# Mutating a nanobody against NusB

The target is the transcription antitermination protein NusB from Acinetobacter baylyi.

Target sequence: MSQTLQAAYAAKRKARRFAVQGIYEWQMSRNPVHEIEARTRVENAMHKVDLGYYHELLTQVVAQHETLDTLLVPVLDRELNALDGVELATLRLGAYELRDHLEIPYRVVLDEAIELAKHFGGADSHKYINGVLDRLASRLREAEKQQAN

Starting nanobody, numbered sequentially like the target: QVQLQQSGGGLVQAGGSLRLSCAASGRTSRIGIVGWFRQAPGKEREFVGGIIRSSGSTTYADSVRGRFTISRDDAKATVYLQMNSLKPEDTAVYYCATNFNDRVSPEPDGYLIWGQGTQVTVSS

The predicted pose of the binder on its target:
């Protein structure tokens, strides 16, 4: 039972990694998302990945990037186009989870976004991402944050 | 942004040598690591080796250690994979990939930007 739960968390962590990789590719190339996903599934070992969550994250974050950006802009300290591409992809994914996955505690969303930033980004990206998503959580998860205080 | 253009590759007899190139363009100062992967037909992408750009430190998979060497030319923003003592088992499409951190990863999900791939065929 504990090993099964650990496997589920690891499978979702890998799904987030592949999703950020795909979102980043889409941001840079504007290749169709279905082509990005198909290539990733063929070229990589996917048996330990939560494929359903990978598919959801990649497709939904890209499809809804404009509305996710409207959530992010008020809590950024700079223009969207000044963000590093890795930071933007990670913030969009984090914003999506904060808005659409209320079953995931906001602290877990932040912790996973920090992990993605450390995995892909430069030295201090994780601090910036944590600050932005913490402020966004005050807007989207107000009741949950009040109970955590 | 960073793009990777691969060159080299082709057909070579067993025991022969080949050098692959991975030329970066764009904001190349952002590159922290370059990794090499290969994919044989019907198999998953396999880590071959990698280099940390700031230090020049290299890491290799056991299957190629002693036969393959990774080097760089900072003036050309290019990383090379020198492949010696080639075996038919080395036949694959070879990919270079990069990320902005300075940690070499044996996992493909540790890399954001990928070259287009180049075929290497080793005949017996």

All structures and binding outcomes here come from computation rather than measurement.

## Round 1

In the binder's CDR3 loop, Asn101 hydrogen-bonds to the backbone of target His119, and Gly110 grazes target His119 and Phe120. Binder Asp109 forms a salt bridge with target Lys14, rests against Arg17 and Phe18, and makes a backbone hydrogen bond to His119. What does N101Y/D109Q/G110L do?

Predicted affinity falls, and the starting design remains the baseline, the best so far. No reliable binding arrangement emerges. Lost charge pairing or added bulk could be responsible.

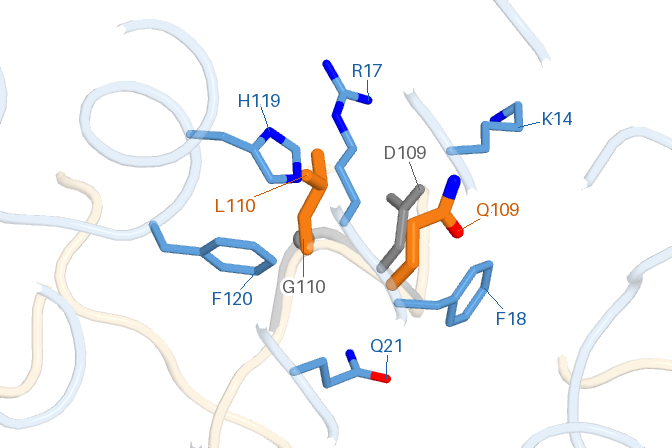
D109Q/G110L overlaid on the baseline pose near target Lys14, Arg17 and His119, with old side chains gray, new ones orange and target residues blue. In every panel, a dashed line is a polar contact in that particular model; only those that persist from model to model count as bonds in the text.

## Round 2

Arg30 in the binder's CDR1 pairs with target Asp84, while CDR3 residues Phe100 and Asn101 contact target Val86 and His119, respectively. How does R30G/F100N/N101L fare?

It is disfavored by the calculation, which cannot place it with confidence. A charge, an aromatic ring and a polar side chain disappear together, so no single loss can be blamed.

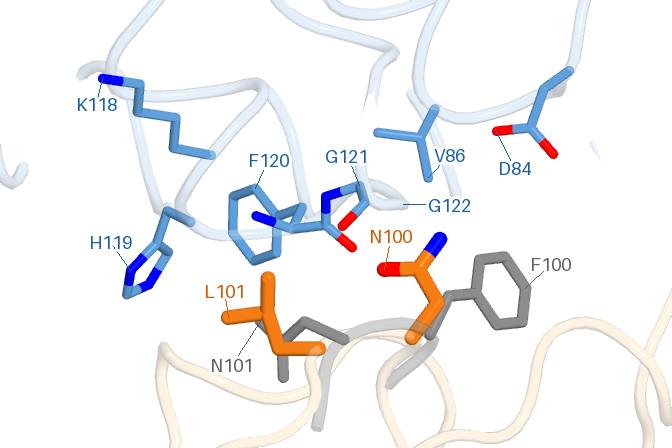
F100N/N101L overlaid on the baseline pose near target Val86, His119 and Phe120.

## Round 3

Binder Leu112, in CDR3, nestles among target Gln21, Tyr24, Val86 and Phe120. What follows from L112M?

The modelled interface improves, and Met112 joins the baseline. It touches the same residues, but its flexible, unbranched chain may fit this largely hydrophobic pocket better. Binder Arg30 gains packing against target Asp84, as does binder Phe100 against target Tyr24. Binder Pro108 loses a backbone hydrogen bond to target Gln21, and binder Asp109 stops packing against target Arg17.

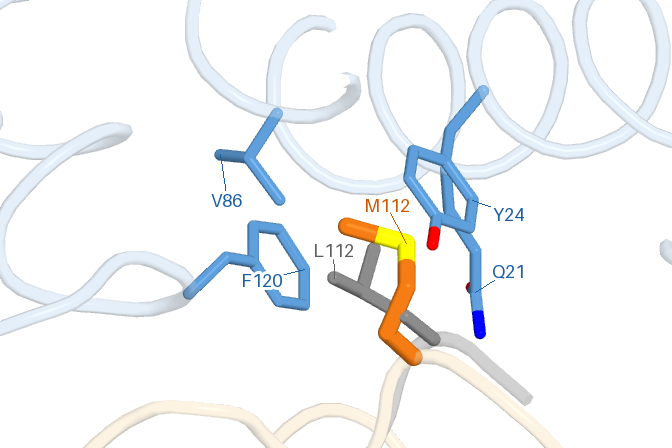
L112M among target Gln21, Tyr24, Val86 and Phe120.

## Round 4

Next along the binder, Ile113 leans on target Tyr24. What happens with I113A?

Predicted affinity is essentially unchanged, and the baseline keeps isoleucine. Alanine hardly reaches the ring, but the binder's first three residues gain contacts with target Gly85, Tyr24 and Met28, which may compensate.

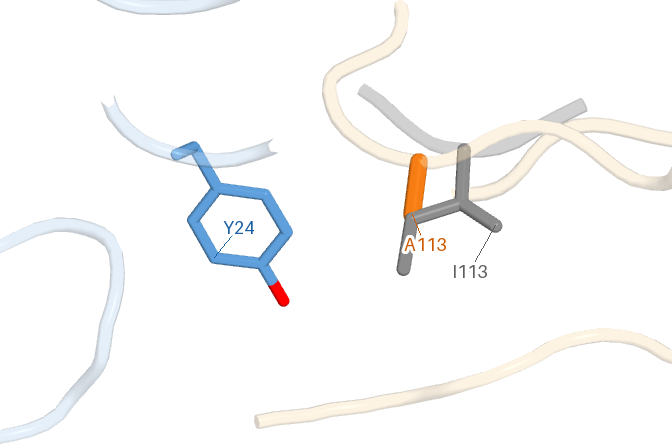
I113A beside target Tyr24.

## Round 5

In the binder's CDR3, Asn99 hydrogen-bonds to the backbone of target His119 and lies against Phe120. Binder Pro106 has no stable contact. Where does N99T/P106D lead?

The pair is expected to reduce affinity greatly and is discarded. Its position on the target is uncertain. Threonine may be too short to replace asparagine's hydrogen bond, though the proline change could also matter.

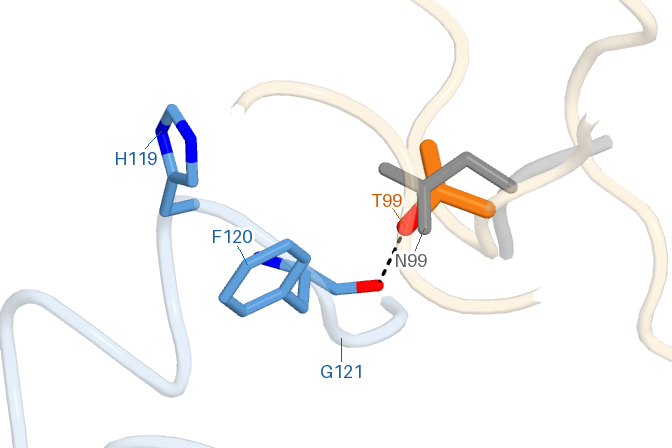
N99T near target His119, Phe120 and Gly121.

## Round 6

Binder Phe100 now lies against target Tyr24, Val86 and Gly121, while CDR3 prolines 106 and 108 have no lasting target contacts. What is the effect of F100Y/P106D/P108T?

Predicted affinity rises, and all three mutations enter the baseline. Tyr100 leaves target Tyr24 but keeps Val86 and Gly121, packs and hydrogen-bonds with Asp84, and bonds backbone to backbone with Phe120. Thr108 hydrogen-bonds to target Asn44 and, through the backbone, to Gln21. Asp106 makes no steady contact, while the binder framework gains several.

The two new hydroxyls plausibly suit these polar surroundings, although the credit cannot be divided here. Asp106 is tolerated in this combination, which casts more suspicion on N99T in round 5.

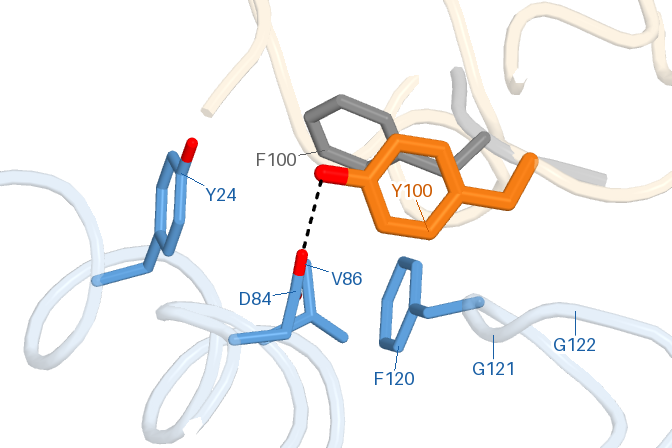
F100Y near target Asp84, Val86, Phe120 and Gly121.

## Round 7

Neither Ile33 in the binder's CDR1 nor Asp102 in its CDR3 touches the target consistently. What comes of I33V/D102E?

The pair is favored by the calculation and carried forward. Neither new side chain settles on the target, but binder Asn101 gains a backbone-to-backbone hydrogen bond with target Gly121. An indirect adjustment of the loop is a possible explanation.

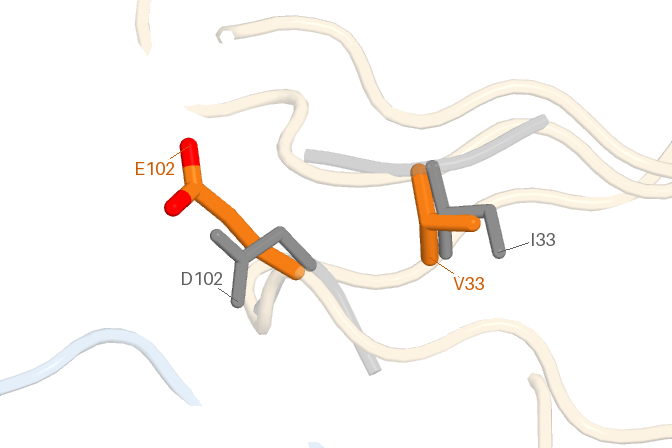
I33V/D102E, with no target residue close enough to be drawn.

## Round 8

In this baseline, binder Met112 contacts target Val20 as well as Gln21, Tyr24, Val86 and Phe120. How does the reversal M112L turn out?

The modelled interface deteriorates sharply, so methionine stays. Leucine loses target Val20 and Gln21. Target Asp84 also loses its packing with binder Arg30 and both its packing and hydrogen bond with binder Tyr100. The fit at position 112 may therefore influence how neighboring parts of the binder sit.

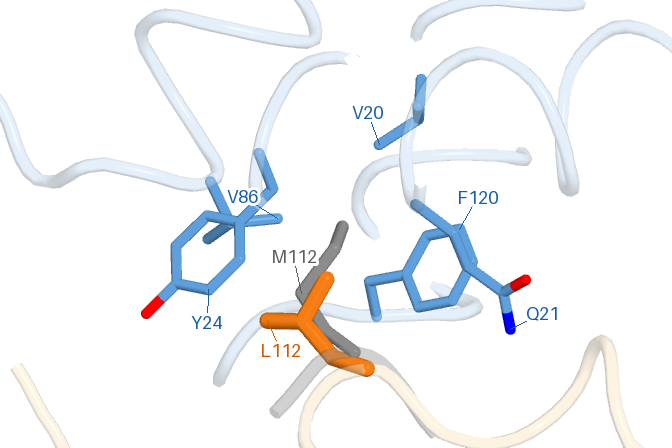
M112L among target Val20, Gln21, Tyr24, Val86 and Phe120.

## Round 9

Binder Tyr100 hydrogen-bonds to target Asp84 and also contacts Val86, Phe120 and Gly121. What does removing its hydroxyl with Y100F do?

It is expected to reduce affinity, and tyrosine is retained. Phenylalanine keeps the other three partners but loses Asp84, and some binder framework contacts also go. This single mutation suggests that the hydroxyl contributed to the gain in round 6, probably by donating a hydrogen bond to the target's carboxylate.

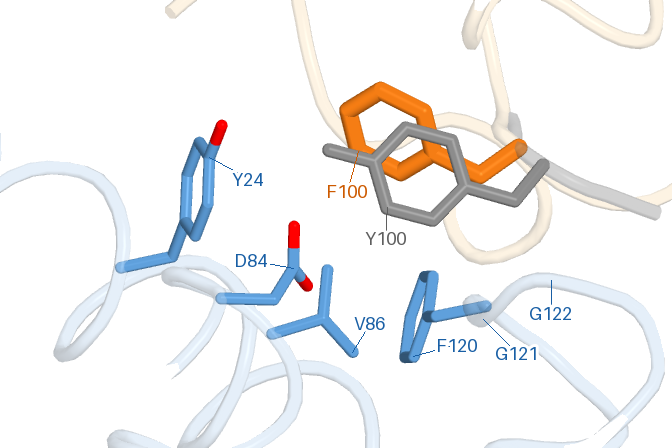
Y100F near target Asp84, Val86, Phe120 and Gly121.

## Round 10

Binder Arg30 pairs with target Asp84, and binder Asn101 hydrogen-bonds to the backbone at target His119 and Gly121. Binder Asp109 now forms salt bridges with both target Lys14 and Arg17. What results from R30L/N101L/D109P?

Predicted affinity falls steeply, and the baseline stands. The model finds no dependable placement. Nonpolar replacements cannot supply those salt bridges, and proline may also distort CDR3.

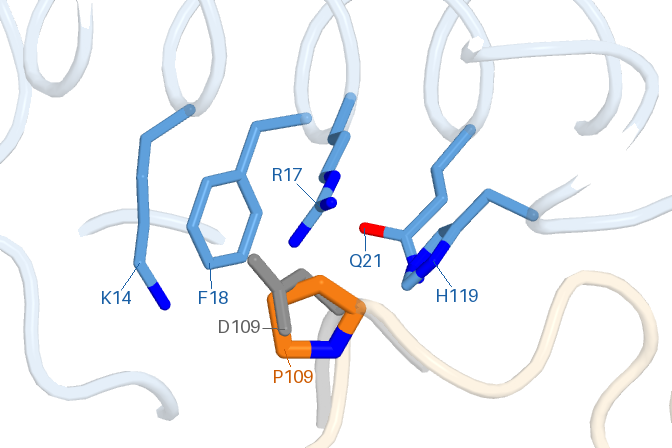
D109P overlaid on the baseline pose near target Lys14, Arg17 and Phe18.

## Round 11

Along the binder's CDR3, Asn101 bonds to target His119 and Gly121, Thr108 bonds to target Gln21 and Asn44, and Ile113 rests on target Tyr24. How is N101S/T108D/I113F received?

The calculation strongly disfavors it. Ser101 preserves both hydrogen bonds and Phe113 still meets target Tyr24, but Asp108 only brushes the surface. Losing threonine's bonds is a plausible cause, though it is not tested separately.

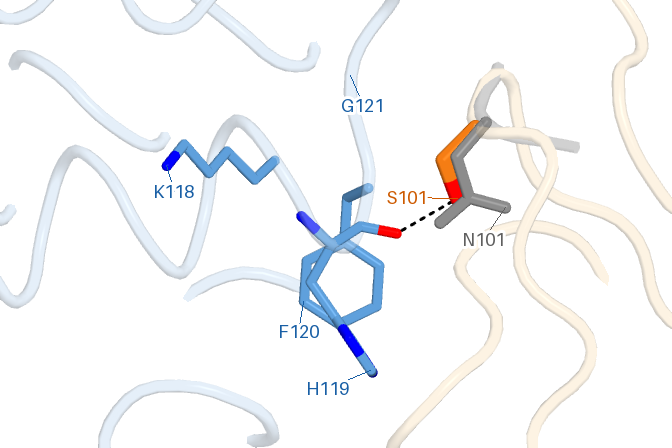
N101S near target His119, Phe120 and Gly121.

## Round 12

Binder Tyr111, in CDR3, makes a backbone hydrogen bond to target Gln21. What does Y111R bring?

Predicted affinity drops sharply, with no credible bound arrangement, so tyrosine remains. A backbone bond alone does not explain this sensitivity. The ring may support the loop's shape, or the new positive charge may be unwelcome near target Arg17.

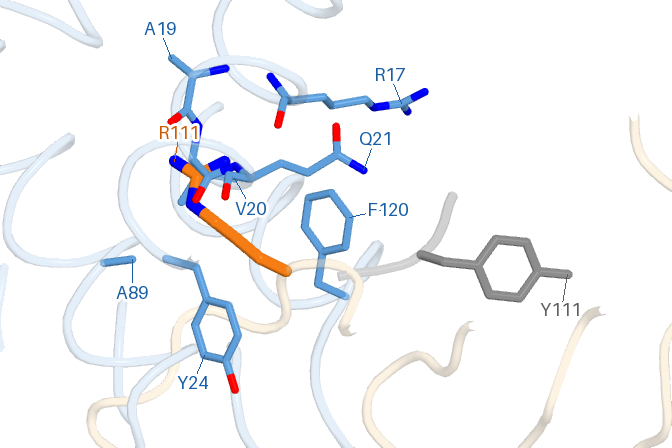
Y111R overlaid on the baseline pose near target Arg17, Gln21 and Tyr24.

## Round 13

Binder Arg30 packs against target Asp84 and forms a salt bridge with it, whereas Arg103 in the binder's CDR3 just skims target His119. What happens under R30H/R103Y?

The modelled interface deteriorates greatly, and both arginines stay. His30 scarcely reaches the aspartate, and Tyr103 finds no regular partner. Histidine is shorter and mostly neutral, so the missing salt bridge is the likelier cause.

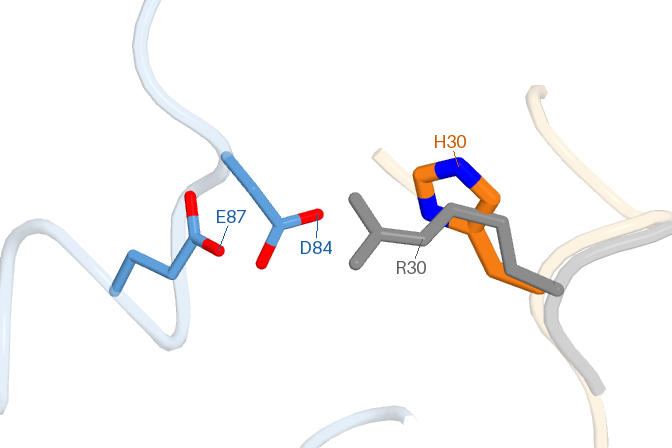
R30H near target Asp84 and Glu87.

## Round 14

Arg27 in the binder's CDR1 lightly touches target Asp84. Binder Tyr100 spans target Asp84, Val86 and Phe120, and binder Thr108 bonds to target Gln21 and Asn44. How does R27S/Y100R/T108V perform?

It is expected to reduce affinity substantially and is set aside. Ser27 has no steady contact. Arg100 gains a salt bridge with target Asp84 but loses Val86 and Phe120. Val108 keeps the backbone bond and packs against target Phe18 and Asn44, but cannot hydrogen-bond through its side chain. The new charge pair apparently fails to offset the combined losses.

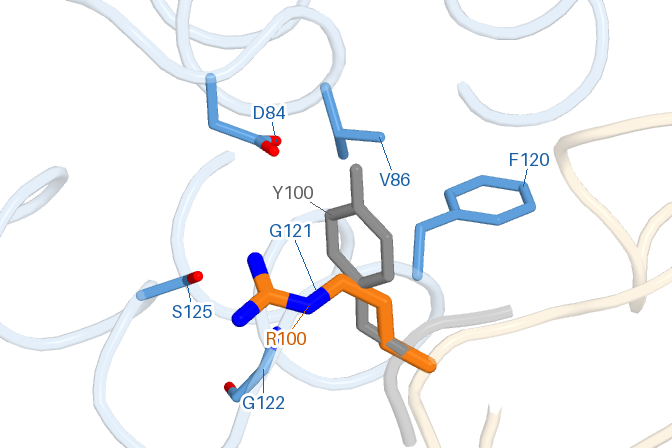
Y100R near target Asp84, Val86, Gly121 and Gly122.

## Round 15

Binder Gly110 sits at the edge of contact with target Gln21, His119 and Phe120, and binder Ile113 lies on target Tyr24. What does G110D/I113L change?

Predicted affinity falls markedly, and the baseline is unaltered. No convincing complex is obtained. Position 110 may lack room for a side chain or need glycine's backbone freedom, although leucine could share the blame.

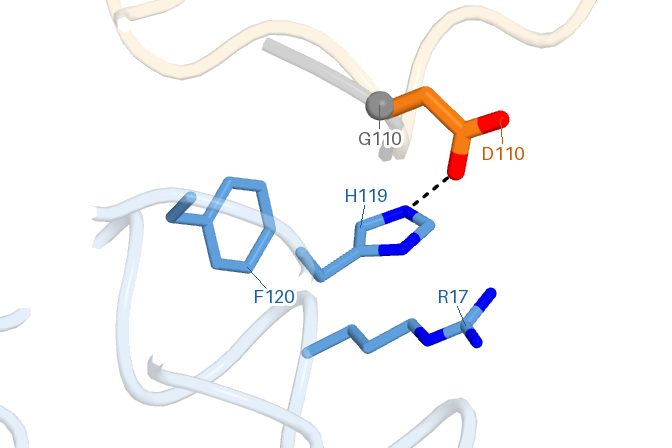
G110D near target Arg17, His119 and Phe120.

## Round 16

Binder Ile113 still packs against target Tyr24. What follows when I113V shortens it by one carbon?

The mutation is disfavored by the calculation and is not kept. Valine still touches the ring, so the contacts do not explain the result. Nor does size alone, since the smaller alanine was neutral in an earlier baseline.

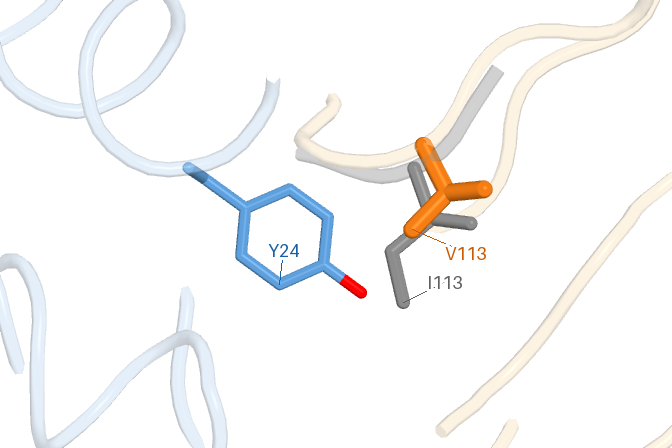
I113V beside target Tyr24.

## Round 17

Binder Val33 has no regular target contact, binder Thr108 bonds to target Gln21 and Asn44, and binder Met112 fills the pocket by target Val20 and Tyr24. Where does V33S/T108P/M112L lead?

The modelled interface deteriorates severely, so none is adopted. Ser33 remains out of contact, and Pro108 loses the bond to target Asn44. Leu112 keeps all of methionine's partners this time, yet binder Tyr100 again loses target Asp84. That shared loss may explain this round and round 8 better than leucine's own contacts do.

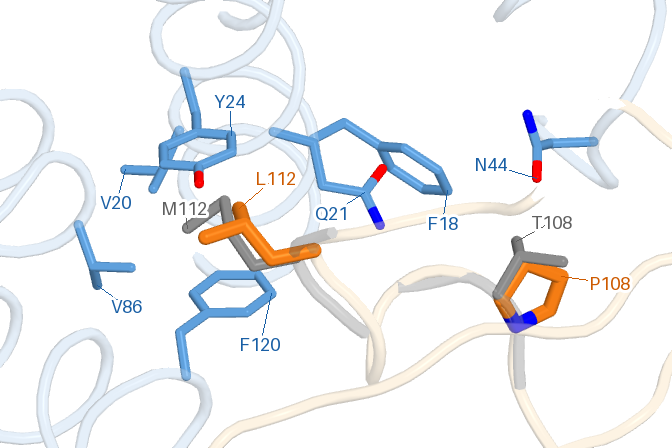
T108P/M112L near target Gln21, Tyr24, Asn44 and Phe120.

## Round 18

In the binder's CDR3, Arg103 and Gly110 both graze target His119, while Thr108 bonds to target Gln21 and Asn44. What is the result of R103Q/T108L/G110D?

A large reduction in affinity is expected, and the baseline holds. The variant cannot be positioned reliably. Leucine lacks threonine's hydroxyl, and Asp110 may again crowd the loop, but their effects cannot be separated.

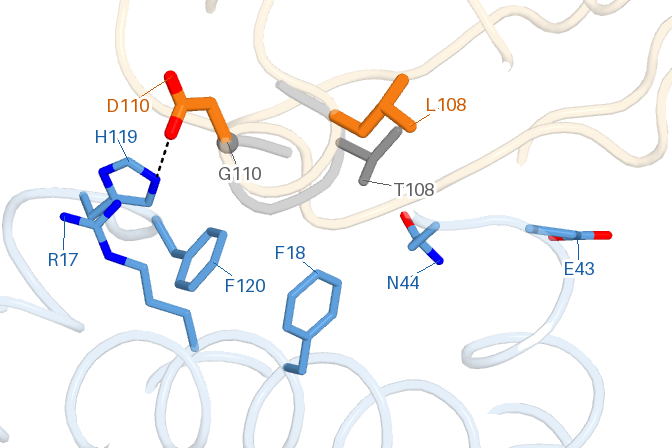
T108L/G110D near target Arg17, Phe18, Asn44 and His119.

## What NusB wants from a binder

The best design is the baseline from round 7, carrying I33V/F100Y/D102E/P106D/P108T/L112M. Its interface is modelled with confidence, and its predicted affinity is far above that of the start.

Final sequence: QVQLQQSGGGLVQAGGSLRLSCAASGRTSRIGVVGWFRQAPGKEREFVGGIIRSSGSTTYADSVRGRFTISRDDAKATVYLQMNSLKPEDTAVYYCATNYNERVSDETDGYMIWGQGTQVTVSS

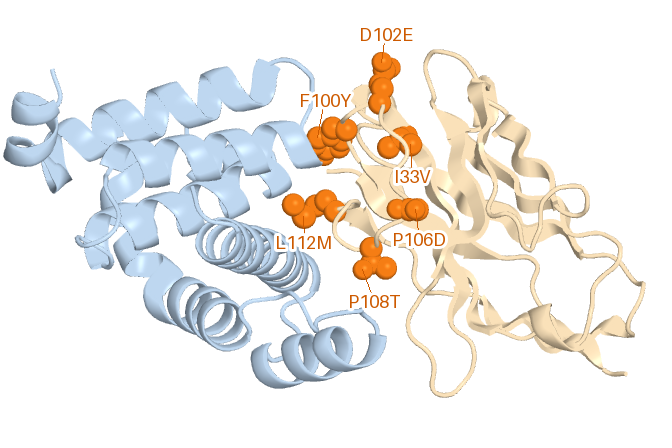
The whole final complex, with the target pale blue, the binder pale orange and side chains that differ from the start as orange spheres.

The predictions favor an interface carried mainly by CDR3. Single mutations give the clearest support for three binder residues: flexible, hydrophobic Met112 in the pocket of target Val20, Tyr24, Val86 and Phe120; Tyr100, with its ring on target Val86 and its hydroxyl at Asp84; and Tyr111 rather than arginine beside target Gln21.

Around this core, the modelled contacts favor complementary charges. Binder Arg30 meets target Asp84, binder Glu107 and Asp109 face target Lys14 (Asp109 also reaches Arg17), and framework Arg45 of the binder pairs with target Glu43. Small polar side chains suit binder positions 99 and 101, along the backbone of target His119, and position 108, beside target Asn44. Evidence for these preferences is less direct, resting on contacts and grouped mutations.

The calculations argue against stripping away those charges and hydrogen bonds, adding a side chain at binder Gly110, or assuming that similar residues are interchangeable: leucine at 112, phenylalanine at 100 and valine at 113 each lower predicted affinity.